A minibinder against the nitrogen-regulatory protein PtsN

A phenylalanine in a helix near the end of the chain was the most distinctive residue of the site, a large aromatic ring among aliphatic and polar neighbours. It belonged to the target, the PTS IIA-like nitrogen-regulatory protein PtsN of Gammaproteobacteria.

Target sequence: MNVPGGSKKRALEKVATVIADQVPELEMQDVFEKLVAREKLGSTGFGNGIAIPHCRLEGCSAPVSALLHLEAPIDYDAIDGAPVDLLFVLLVPEAATDAHLELLRQIASMLDRKEVRDRLRAATSNEALFQVVLDVQNEH

Starting minibinder, 67 residues: PRWVPFMDRDGDAGIVIGIFLEDFDEYLRARLRRRGEPDDPAAVERELRRMARRFGPAFAEHLERLR

All structures and binding outcomes here were computed, and none was measured. Each step placed mutations in the parent, the best binder so far, and was compared with it. Mutations always came in groups, so explanations involving any one of them are inferences.

Step 1 combined F6V, A13L and G18S, and predicted affinity went down. The binder's first strand lost an aromatic ring, while two small residues in its second strand grew. Neither parent nor mutant could be placed reliably on the target, so contacts could not explain the decline.

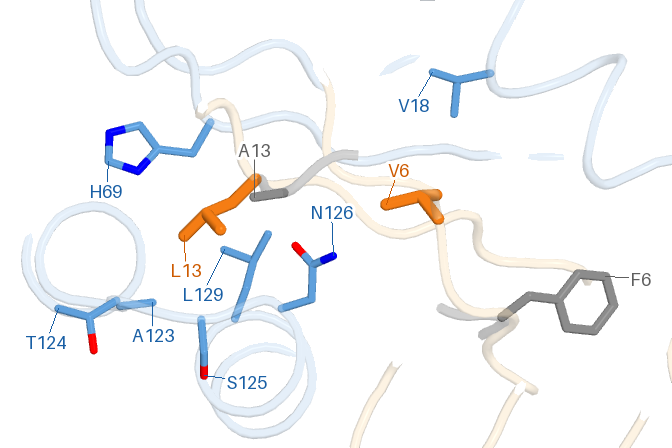
A13L and F6V near target V18, H69 and L129, with old side chains in gray, new ones in orange and target residues in blue. In every panel, a dashed line is a polar contact in that particular model; the text counts only contacts that most of the models share.

In step 2, the D8Y and I17E mutant was expected to bind less avidly than the parent. A binder loop traded an acid for a ring, and the second strand traded a branched hydrophobic residue for an acid. The binding mode remained uncertain.

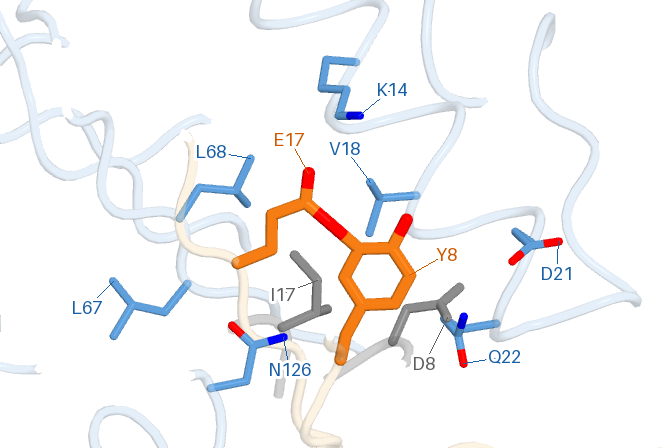
I17E and D8Y with target V18, Q22 and L68, the old binder laid onto the new pose.

I15R and L21R, when placed in the parent in step 3, shifted predicted binding unfavorably. They put long, charged side chains at hydrophobic positions in the binder's second strand and first helix. This may have cost packing, although no dependable complex was available to show it.

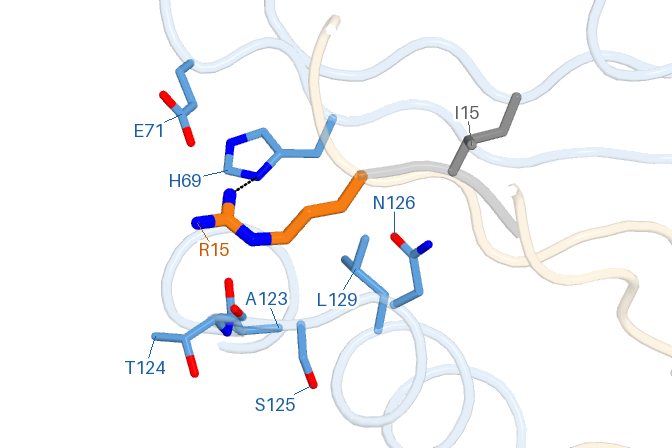
I15R with target H69, E71 and N126.

As a result of M7K and A58M in step 4, computed affinity decreased. The binder's first strand acquired a positive charge and its third helix a longer side chain. Their partners on the target could not be assigned with confidence.

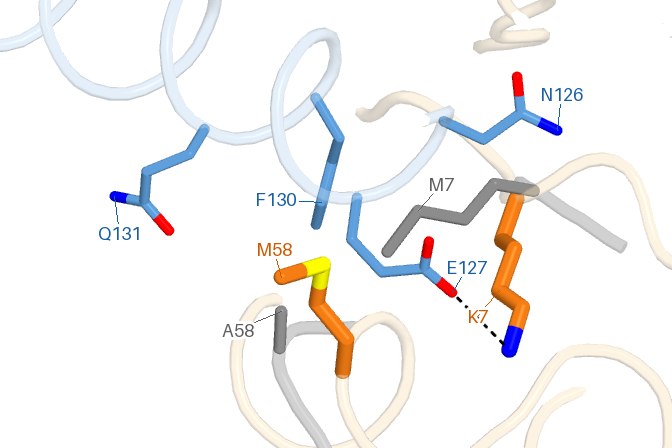
M7K and A58M with target N126, E127, F130 and Q131.

For W3Y and M7R in step 5, the affinity prediction was lower. Both lay in the binder's first strand, where an indole became a smaller phenol and methionine again gave way to a cation. The docking was too uncertain to indicate which mattered.

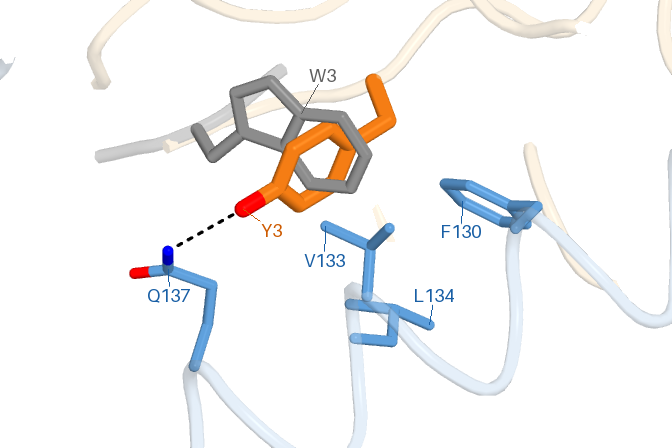
W3Y with target F130, V133, L134 and Q137, the old binder superimposed on the new pose.

The P5L and V16Y mutant of step 6 was predicted to bind less tightly than the parent. It removed proline's backbone constraint from the binder's first strand and added bulk to the second, again without a trustworthy set of contacts.

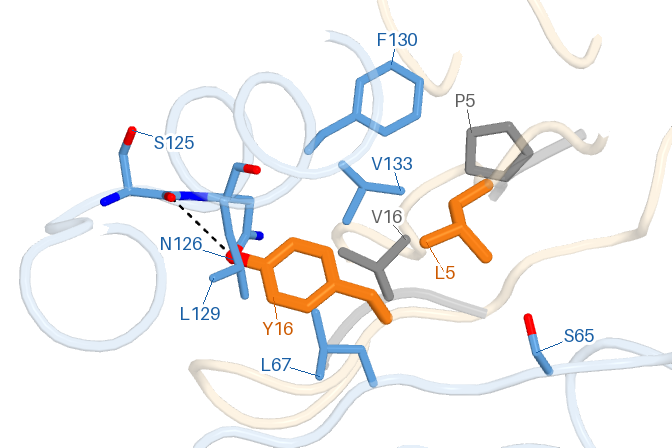
V16Y and P5L with target L67, L129, F130 and V133.

Introduced in step 7, R34V, A58V and F59R moved modelled binding in an unfavorable direction. All three lay in binder helices. Valine generally suits a helix less well than arginine or alanine, which offered one possible cause, but the interface stayed unresolved.

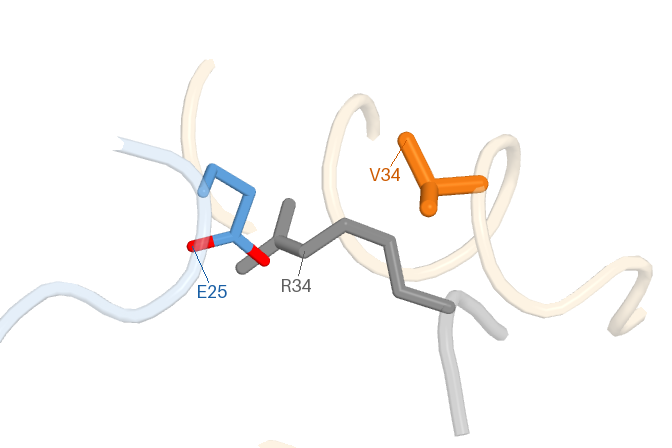
R34V with target E25.

Following L21D and Y27A in step 8, predicted affinity fell. The binder's first helix lost much of its nonpolar surface at these positions, and no reliable placement emerged. The starting design was therefore still the parent.

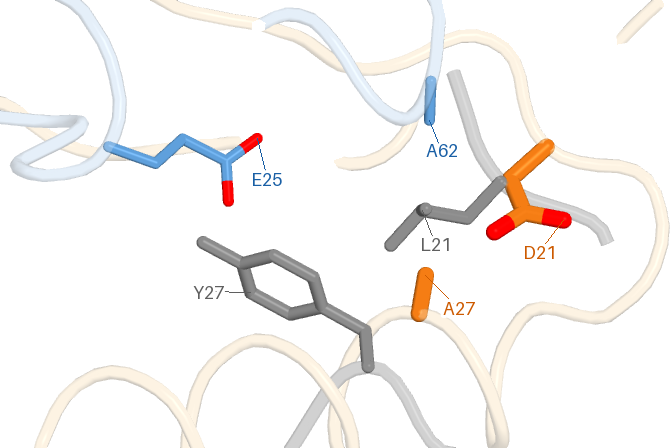
L21D and Y27A with target E25 and A62.

Step 9 brought together W3F, D8V and F55N, and predicted affinity went up. The binder now had a well-defined position. F3, in its first strand, lay against target P63, V64, S65 and L103, with a backbone hydrogen bond to target Q137. V8, in a binder loop, met target V18 and Q22, and N55, in the binder's second helix, rested on the target's distinctive phenylalanine, F130. Valine plausibly suited the nonpolar target V18 better than aspartate had, but there were no reliable earlier contacts for comparison. All three mutations were carried forward.

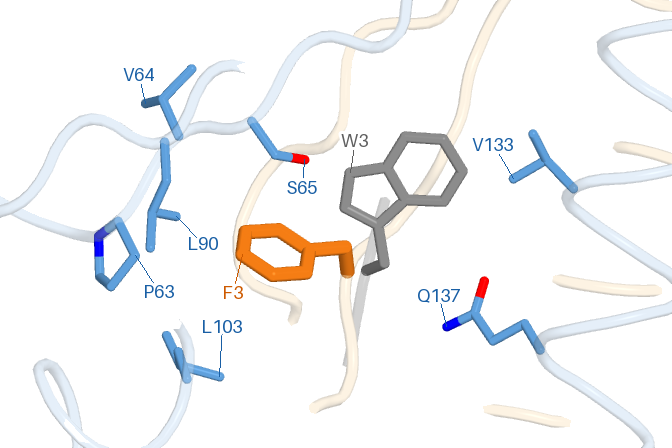
W3F with target P63, V64, S65, L103 and Q137.

In step 10, the G14N and H62N mutant was expected to bind far more avidly than the parent. G14, in the binder's second strand, had offered only a backbone hydrogen bond to target N126. N14 paired its backbone with that of target H69, fitted against target S125, N126 and L129, and hydrogen-bonded to the N126 backbone. A short amide seemed well suited to this spot between a target strand and helix.

In the binder's third helix, N62 kept the histidine's contact with target L134 but lost its hydrogen bonds to target Q137 and N138. Elsewhere, binder I17 moved from target A66 to Q22, binder F20 reached target A62, and binder I19 drew back from target V64. The contacts pointed to N14 as the likelier source of the gain, though it was not tested alone. Both mutations were kept.

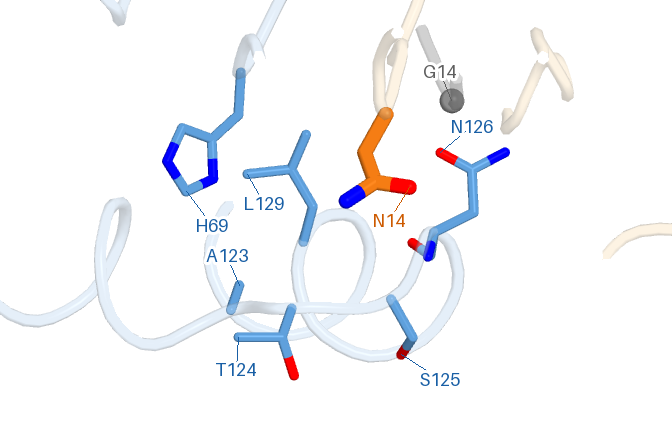
G14N with target H69, S125, N126 and L129.

P5Q and A58F, placed in this parent in step 11, shifted predicted binding sharply for the worse. Binder P5 had nestled against target V133 and L134, while binder A58 only grazed target Q131 and L134. The mutant no longer had a dependable binding mode. A polar amide may have suited the hydrophobic patch poorly, or the new ring may have crowded the target helix.

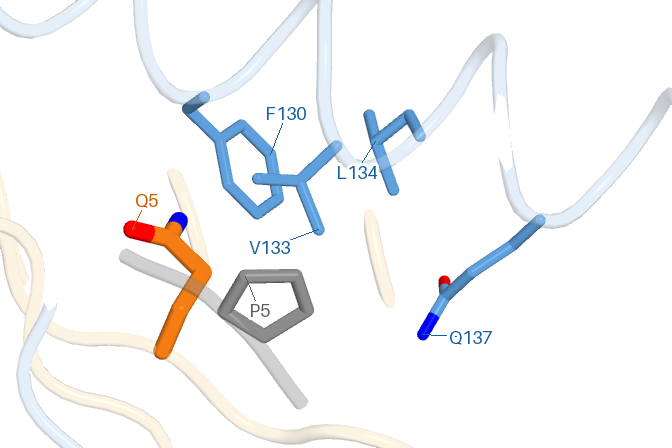
P5Q with target F130, V133, L134 and Q137.

As a result of N14D and F20W in step 12, computed affinity decreased greatly. Binder D14 kept the backbone pairing with target H69 and the contact with S125, but lost the packing against target N126 and L129 and the hydrogen bond to N126. Unlike an amide, a carboxylate cannot donate a hydrogen bond to a backbone carbonyl, which could explain the loss. At the far end of the strand, binder W20 left target A62, stayed on P63, and gained a backbone bond to P63 and contact with L103. The parent was retained.

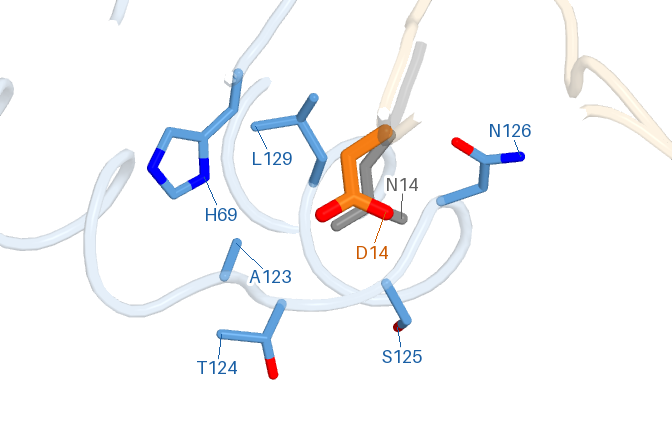
N14D with target H69, S125, N126 and L129.

For V16I and F20Y in step 13, the affinity prediction was essentially flat. Like the valine, binder I16 paired with the backbone of target L67 and lay against L129, F130 and V133. Binder Y20 kept the ring's contacts with target A62 and P63. Nearby, binder I17 returned from target Q22 to A66, and binder N14 lost touch with target L129. These conservative mutations appeared to be tolerated, but were not adopted.

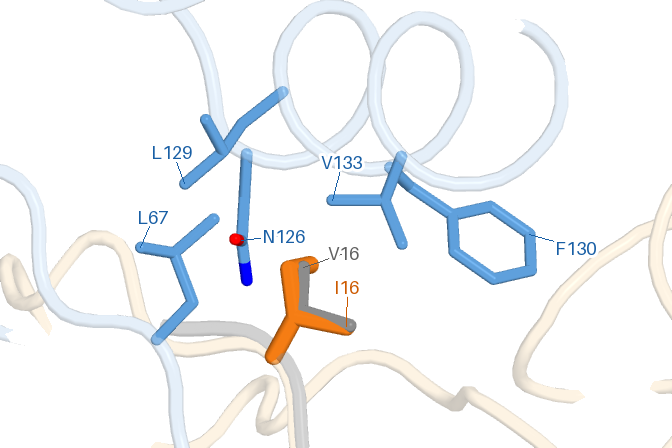
V16I with target L67, L129, F130 and V133.

The M7V and I19V mutant of step 14 was predicted to bind far less tightly than the parent. Binder M7 had stretched across target N126, E127 and F130, whereas binder I19 merely brushed target V23 and V64. With both shortened, the binder could not be positioned confidently. Loss of methionine's flexible, nonpolar reach was the more plausible cause, consistent with the earlier declines of variants carrying lysine or arginine there.

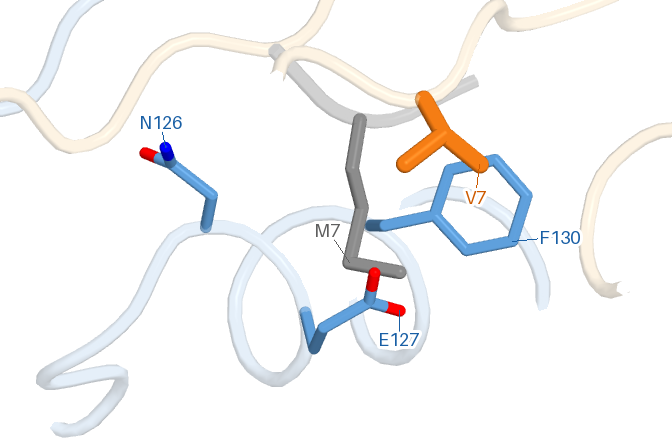
M7V with target N126, E127 and F130.

F3W and F20P, when placed in the parent in step 15, shifted predicted binding favorably. The restored tryptophan kept the phenylalanine's contacts and also reached target L90, suggesting that the larger ring filled this region better. Binder P20 gave up target A62 but stayed against P63, and binder I19 settled onto target V64 again. Both mutations were carried forward. The result also hinted that the gain in step 9 had owed more to D8V or F55N than to W3F.

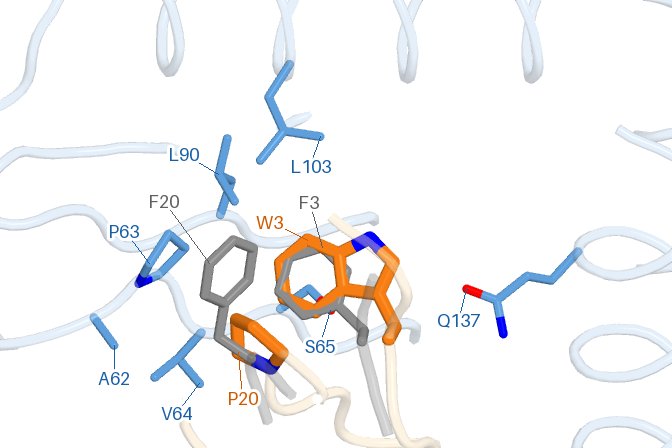
F3W and F20P with target A62, P63, V64, L90 and L103.

Following D10Y and Y27S in step 16, modelled affinity fell steeply. In the binder loop, D10 had formed a salt bridge with target K14. Y10 touched target K14, T17 and V18 but could not pair with the charge. Binder D12 also lost its salt bridge to target K14 and its backbone bond to E71, and binder A13 left target L70. In the binder's first helix, Y27 had hydrogen-bonded to the backbone of target Q22 and covered V23 and P24, whereas the short S27 made no lasting contact. Binder R34 gained contact with target D21, but the added packing apparently could not offset these losses, and the mutations were dropped.

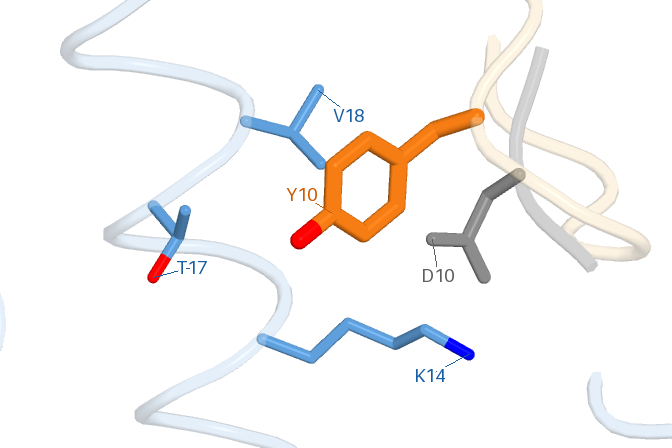
D10Y with target K14, T17 and V18.

The best design overall was that of step 15, predicted to bind far better than the start and with a confidently modelled interface. It differed from the start by D8V, G14N, F20P, F55N and H62N.

Final sequence: PRWVPFMVRDGDANIVIGIPLEDFDEYLRARLRRRGEPDDPAAVERELRRMARRNGPAFAENLERLR

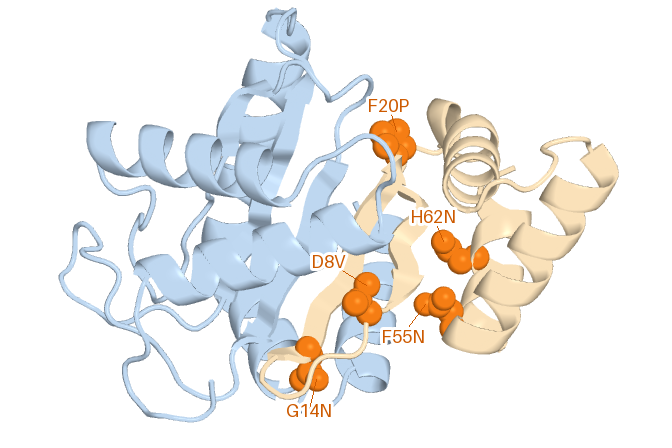
The whole final complex, with the target in pale blue, the binder in pale orange and side chains that differ from the start as orange spheres.

The predictions favored a binder that extended the target's sheet, pairing the backbones of binder N14, V16 and G18 with target H69, L67 and S65. Around target F130 they favored nonpolar binder side chains: proline at 5, methionine at 7, valine or isoleucine at 16 and phenylalanine at 59. The preferred binder also had a neutral amide at 14 for the backbone of target N126, a large aromatic at 3 toward target L90 and L103, and valine at 8 beside target V18. Acids at binder 10 and 12 met target K14, and tyrosine at 27 covered target V23 and P24, while position 20 accepted phenylalanine, tyrosine or proline. With the caution that no mutation was tested alone, the predictions argued against giving the binder an acid at 14, a charged or shortened residue at 7 or more bulk at 58, and against removing its P5, D10 or Y27.